An exposed tryptophan is the most distinctive feature of this binding site, which lies on a ricin B lectin domain-containing protein from leotiomyceta. Proteins of this family are best known for binding sugars. The binder was a small helical protein of 77 residues.

Target: MPGPADGVYYIRNVATQTAVTADTSSPNPKLVGSQLRWDRLKAQKFAVKTIDKDIYIITHVETGRVVDLFNSEAKNLTPIITFPLHWGKNQKWEFASTGSANTYSIKSVSSGGYLDLTGSNPADGTAIINYQGTGNNNQKWEFQAV
Starting design: DDEDDIESMREYLELAKAGVFDLSPEAERLFEELFDAYKRGASQEEIDRLDREFQRAQLKHLAKNNKEYRELYRRAR

The two are predicted to dock like this:
């Protein structure tokens, strides 16, 4: 089953329905999960672009920075951030279908770990991290075209 | 920018009506009231009140089937 078509998306966690969100007030901010809200939509838009078979870059539309695994660290709990594009493996992501429409796991090409919403916590500001594959819903992400 | 806010609120409501995220009929009605308040330039006090009511209704609905949302709803009381 192919990944999402290239385009702009809200990316929502299956466990909580909260959206991938980047704070624009810091250099290289950490990604968090936060509720979709009318006054946050700009910070919650991500452009997804295919760069090789099943391999993507994910760009935060408002800032132009890409989703990035901090320092290419493979450890569990390593932060996911936004950072200027440099084409390293830690900025490349493999999407795989989870069996539900428009829903994917997102695995780092660098670490083999997955985008994970810490503790399936729906609270605004919950850290998004690199974590070993668990198959749980907090590692599954629904892509809603903008 | 008032036009940006109106456009963002319209987009948010369209996503809810399309079923993109879970918004109860009560929360949707309150959001429409909030949206109307923005369009007519209501006072900040009225807007803040409607936003609080909307946020609380949204959390109440989400809390029905999710223990983490129940904790958030309890804290928002």

That tryptophan was the target's W38. In the starting design, the binder's D5, M9 and Y12 (helix 1) and F31 and Y38 (helix 2) all packed against it. Around it the target was basic: binder D4 paired with K42, E11 with K45, and D51 (helix 3) with R37. Further along, binder Y69 and L72 (helix 4) lay against the target's Q35, P122 and A123.

Structures and binding effects alike were computed, not measured, and may be mistaken. Each round was compared with the working design, which was replaced only when a round came out ahead.

### Round 1: L15→M / E68→G

Changing L15→M in helix 1 and E68→G in helix 4 scored above the starting design, and the pair became the working design. L15 had packed on the target's Y10; M15 reached both Y10 and L41, perhaps because methionine is long and flexible. At 68, losing the side chain gave up most of the contact with P122. The two effects were not separated.

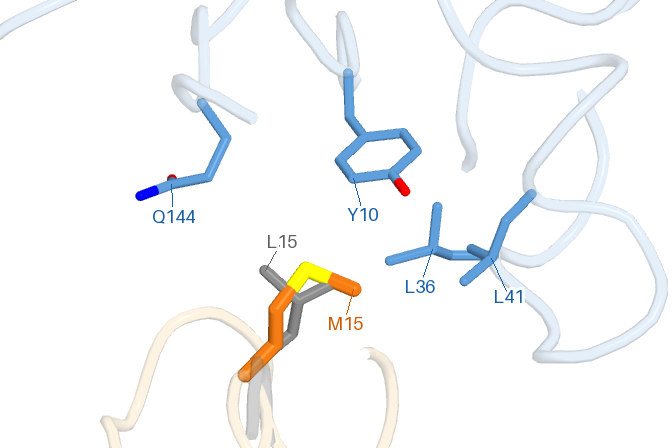
Close-up of L15→M, old side chain gray and new one orange, with target residues Y10, L36, L41 and Q144 in blue. Each close-up shows one of several predicted models, with close polar atoms joined by dashes; only those that persist from model to model count as bonds in the text.

### Round 2: E11→Y / Q55→P / L62→W

E11→Y in helix 1, with Q55→P and L62→W in helix 3, scored far below the working design. E11 had hydrogen-bonded to Y10, packed on L41 and formed a salt bridge with K45. Tyrosine has no charge to offer that lysine, a likely part of the loss. The model could not settle on a placement for the new trio, and proline can also disturb a helix.

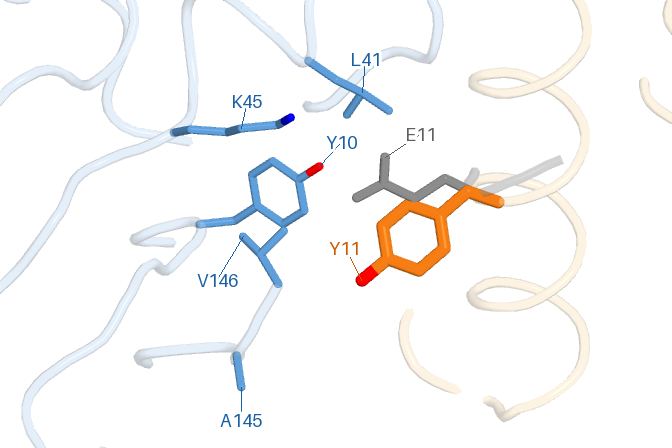
Close-up of E11→Y with target residues Y10, L41, K45, A145 and V146.

### Round 3: D4→W / L72→W

With D4→W in helix 1 and L72→W in helix 4, the design was predicted to be a far weaker binder. W72 kept P122 and A123 and added Q35 and D124, so contact grew there. W4 still lay against K42 but had lost the salt bridge, which may have cost more than the extra contact returned.

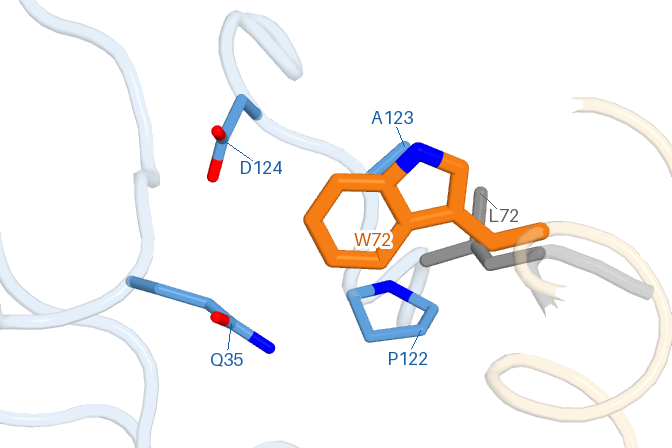
Close-up of L72→W with target residues Q35, P122, A123 and D124.

### Round 4: F21→W / Y69→L

F21→W, in the loop after helix 1, and Y69→L in helix 4 were together predicted to be strongly deleterious. Y69 had hydrogen-bonded to Q35 and to the backbone of T16 while packing on P122; leucine cannot make those hydrogen bonds. F21 had packed on L36. Neither replacement could be placed with confidence, so the larger ring at 21 remained hard to judge.

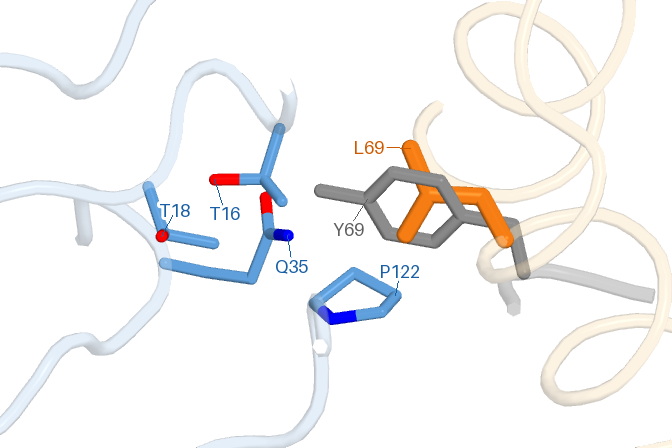
Close-up of Y69→L with target residues T16, T18, Q35 and P122.

### Round 5: D4→R / S8→H / D22→S

This round joined D4→R and S8→H in helix 1 to D22→S in the following loop, and it scored far below the working design. R4 set a positive charge near K42, where D4 had made a salt bridge; repulsion is the likeliest reason. H8 gained packing on W38 and K42, evidently without making up the difference. Position 22 had no steady target contact either way.

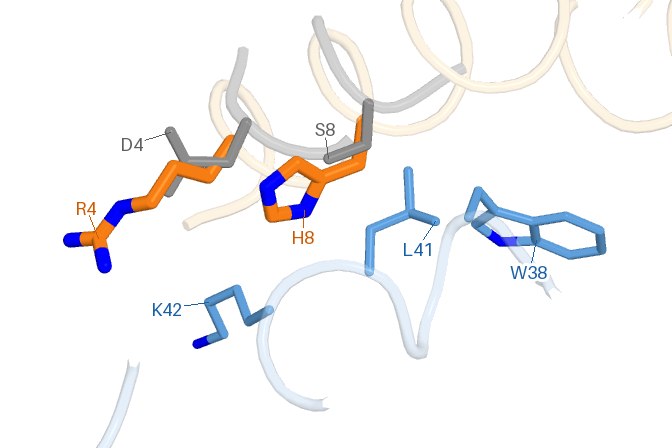
Close-up of S8→H and D4→R with target residues W38, L41 and K42.

### Round 6: E11→W / D22→N / F31→A

E11→W, D22→N and F31→A (helix 2) made for an expected weaker binder, by a plain margin. The binder shifted to a different pose, in which W11 packed on the target's A47 and K49 and N22 hydrogen-bonded to its E62. A31 no longer held W38. Losing the acid at 11 and the ring at 31 may have released the original arrangement.

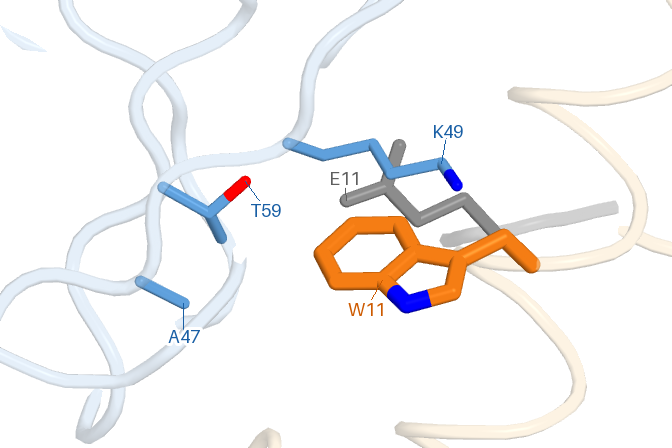
Close-up of E11→W, with the old binder laid onto the new pose, and target residues A47, K49 and T59.

### Round 7: F31→Y / N66→D

F31→Y in helix 2 and N66→D in the loop before helix 4 were predicted to be strongly deleterious. F31 had packed on W38, and tyrosine differs from it only by a hydroxyl, so a polar group may be unwelcome there. N66 had made only slight contact with A15 and P122. The new pose was too uncertain to say more.

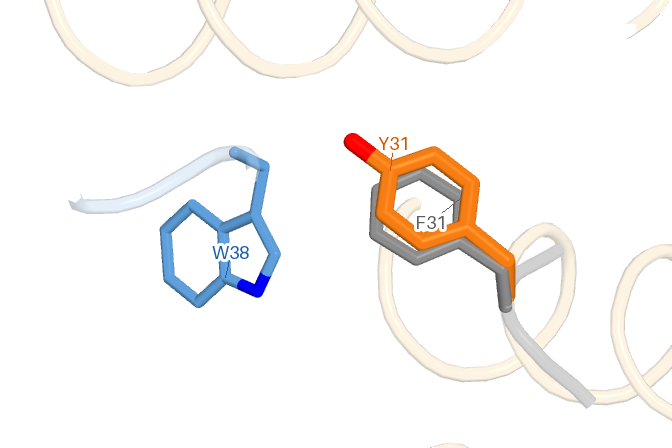
Close-up of F31→Y with target residue W38.

### Round 8: E11→I / M15→V / N66→I

Two changes in helix 1, E11→I and M15→V, came with N66→I, and the result scored far below the working design. I11 kept L41 but lost Y10 and K45, while V15 kept Y10 and lost L41. I66 gained packing on Q17. An uncharged side chain facing K45 and a shorter one at 15 plausibly both hurt.

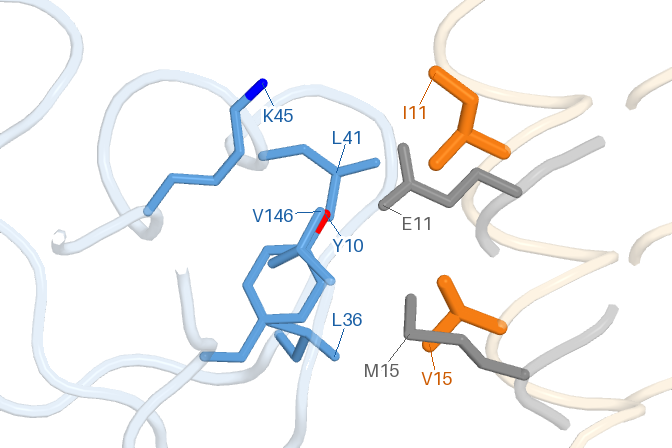
Close-up of E11→I and M15→V with target residues Y10, L36, L41, K45 and V146.

### Round 9: L34→F / Q55→N / L72→V

L34→F in helix 2, Q55→N in helix 3 and L72→V in helix 4 scored above the working design and were carried forward. F34 packed on W38, which L34 had only grazed; an aromatic ring suits that tryptophan, a probable source of the gain. D51 also gained a hydrogen bond to W38, though Y38 let go of it. N55 touched R37 less than Q55 had, and V72 kept P122 and A123.

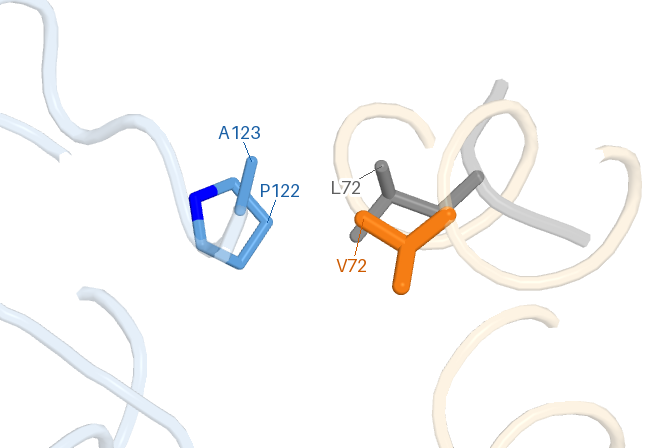
Close-up of L72→V with target residues P122 and A123.

### Round 10: Y12→N / L62→H

Y12→N in helix 1 and L62→H in helix 3 were expected to give a far weaker binder. Y12 had packed on R37 and W38, and asparagine is smaller and has no ring to offer them. L62 had only brushed Q35. No reliable pose emerged for the pair.

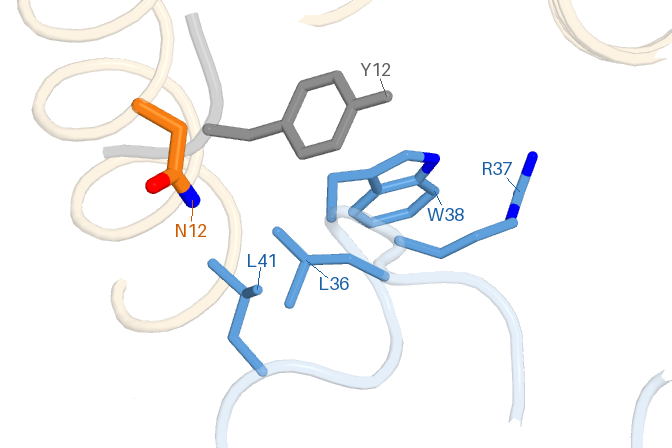
Close-up of Y12→N, with the variant laid onto the earlier design's pose, and target residues L36, R37, W38 and L41.

### Round 11: E11→F / F21→G

Here E11→F in helix 1 met F21→G in the next loop, and the pair scored far below the working design. Phenylalanine could not replace E11's salt bridge with K45 or its hydrogen bond to Y10, and glycine had no side chain to cover L36. Either loss could have contributed, but the predicted placement was unreliable.

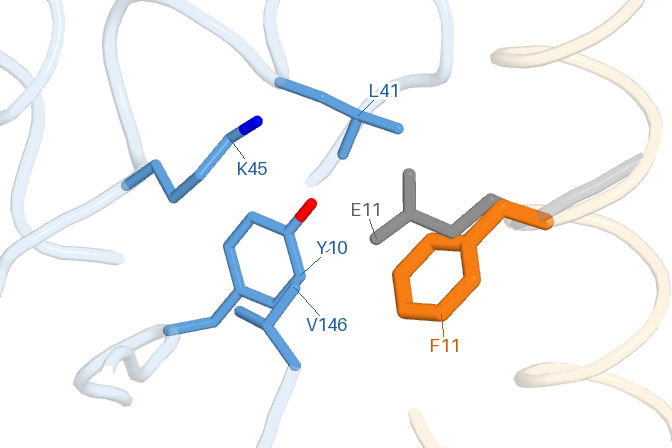
Close-up of E11→F with target residues Y10, L41, K45 and V146.

### Round 12: E45→K / G68→E

E45→K in helix 3 and G68→E in helix 4 were predicted to be strongly deleterious together. E68 regained its packing on P122, and position 45 had no steady target contact before or after. The contacts do not explain the drop.

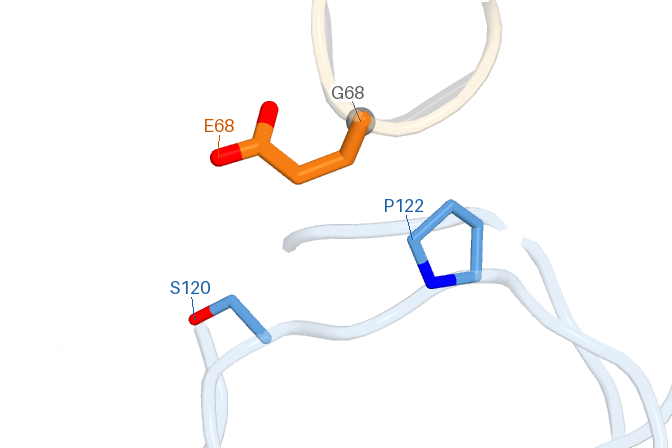
Close-up of G68→E with target residues S120 and P122.

### Round 13: N55→H / G68→R

N55→H in helix 3 with G68→R in helix 4 also scored far below the working design. R68 added plenty: a hydrogen bond to the backbone of G119 and packing on S120 and P122. Meanwhile H55 lost touch with Q35, and D51 lost its hydrogen bond to W38. Those losses may have mattered, but the contacts leave the size of the fall unexplained.

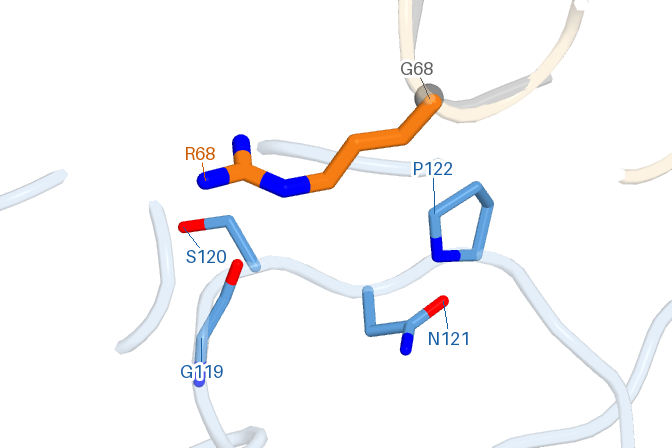
Close-up of G68→R with target residues G119, S120, N121 and P122.

### Round 14: M9→R / Y12→M

Both changes, M9→R and Y12→M, sat in helix 1, and the result was predicted to be a far weaker binder. M9 had packed on W38, and Y12 on W38 and R37. Arginine put a charge where a nonpolar side chain had been, and methionine removed an aromatic ring, so the hold on W38 probably suffered. The model offered no dependable pose.

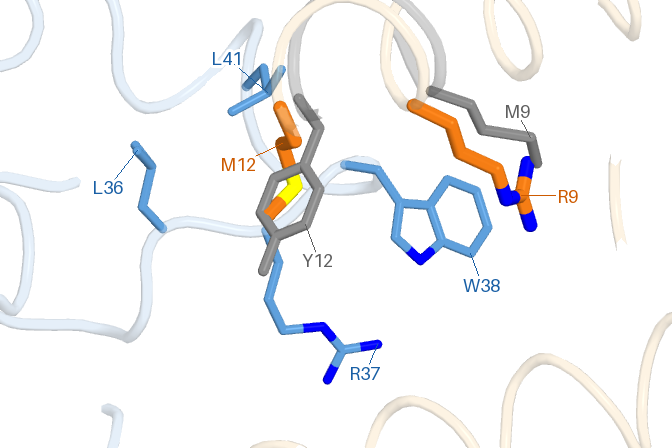
Close-up of Y12→M and M9→R with target residues L36, R37, W38 and L41.

### Round 15: D4→N / F31→V

D4→N in helix 1 and F31→V in helix 2 scored far below the working design. N4 still packed on K42, but without a charge it could not keep the salt bridge. V31 only skimmed W38. The binder's F54 moved onto W38, while D5 and D51 lost their contacts with it. Both the missing charge and the missing ring are plausible causes.

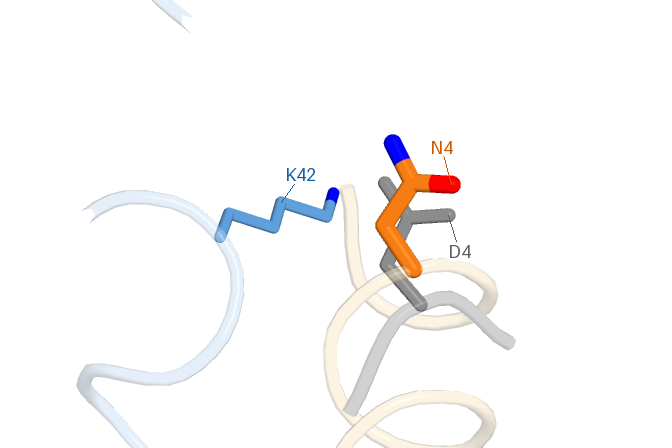
Close-up of D4→N with target residue K42.

### Round 16: E11→D / Y12→P

E11→D and Y12→P, neighbors in helix 1, were predicted to be strongly deleterious. Aspartate keeps the negative charge but is shorter, so it may not reach K45 as E11 did. Proline removes the ring that packed on R37 and W38 and tends to break helices. The pose was not trustworthy, and the two effects cannot be told apart.

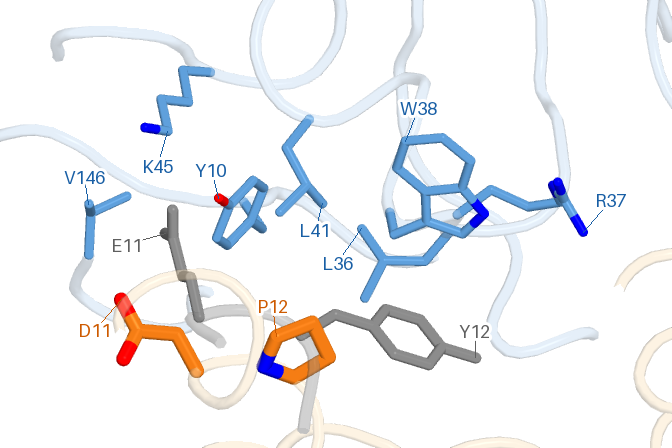
Close-up of Y12→P and E11→D, with the variant laid onto the earlier design's pose, and target residues Y10, L36, R37, W38, L41, K45 and V146.

### Round 17: V20→A / Y69→W

V20→A in the loop after helix 1 and Y69→W in helix 4 were predicted to be beneficial and became the working design. W69 kept the hydrogen bond to the backbone of T16 and packed on T18 and Q35 as well as P122, as its larger ring system would allow. A20 lost V20's backbone hydrogen bond to R12 and its packing on Q144, so the gain more likely came from 69.

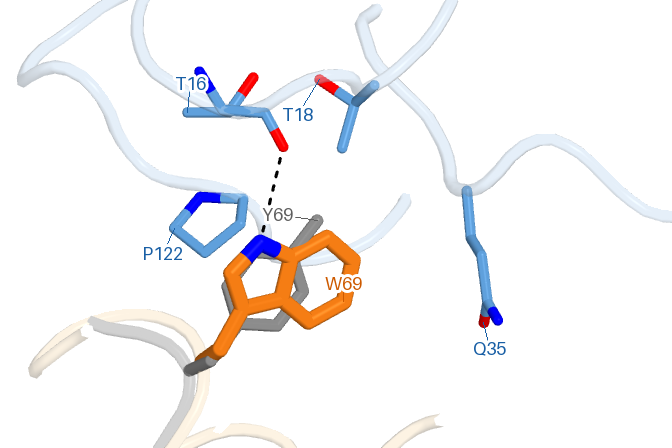
Close-up of Y69→W with target residues T16, T18, Q35 and P122.

### Round 18: D5→N / F34→L / Q58→R

D5→N in helix 1, F34→L in helix 2 and Q58→R in helix 3 scored plainly below the working design, which stood. L34 only grazed W38, where F34 had packed. R58 hydrogen-bonded to Q35 but sat near R37, a like charge. D51 and N55 lost hydrogen bonds to W38 and Q35. The lost ring and the added positive charge are both reasonable suspects.

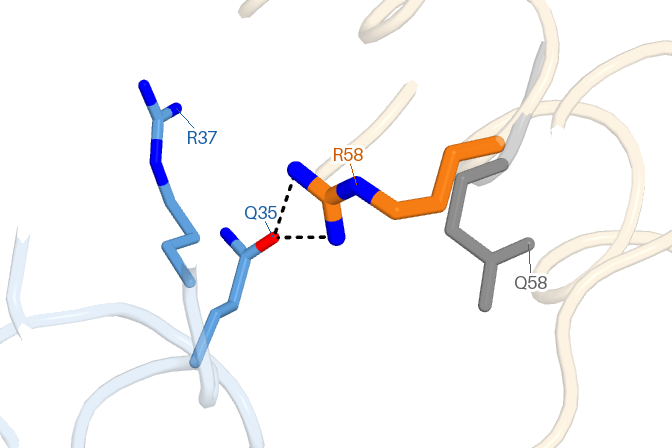
Close-up of Q58→R with target residues Q35 and R37.

### The final design

The best design was the one from round 17, and it was predicted to bind far more strongly than the start.

Final design: DDEDDIESMREYLEMAKAGAFDLSPEAERLFEEFFDAYKRGASQEEIDRLDREFNRAQLKHLAKNNKGWREVYRRAR

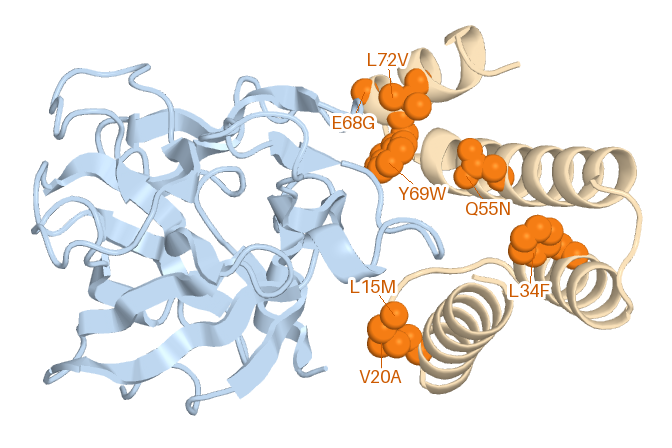
The whole final complex, target pale blue and binder pale orange, with the side chains that differ from the start as orange spheres.

### What this target wants

The predictions favor aromatic and nonpolar side chains around W38. Y12 and F31 are best left alone: every replacement tried at either fell behind, though always alongside other changes. Phenylalanine at 34 fits the same pattern, arriving in a round that gained and leaving in one that lost. M9 looks better nonpolar than charged.

The basic rim calls for acids. D4 faces K42, and tryptophan, arginine and asparagine there all came with large losses. E11 faces K45, and even aspartate did not stand in for it. D51 pairs with R37 and was never changed. Extra positive charge near these residues is best avoided.

At the far edge, position 69 favors a large aromatic that can also hydrogen-bond, so tryptophan or tyrosine over leucine. Methionine at 15 and valine at 72 appeared in rounds that gained, while valine at 15 and tryptophan at 72 appeared in rounds that lost. Glycine at 68 did better than glutamate or arginine, for reasons the contacts do not show. More contact alone was no guarantee of a better prediction. Because every round mixed changes, these remain leanings, not proofs.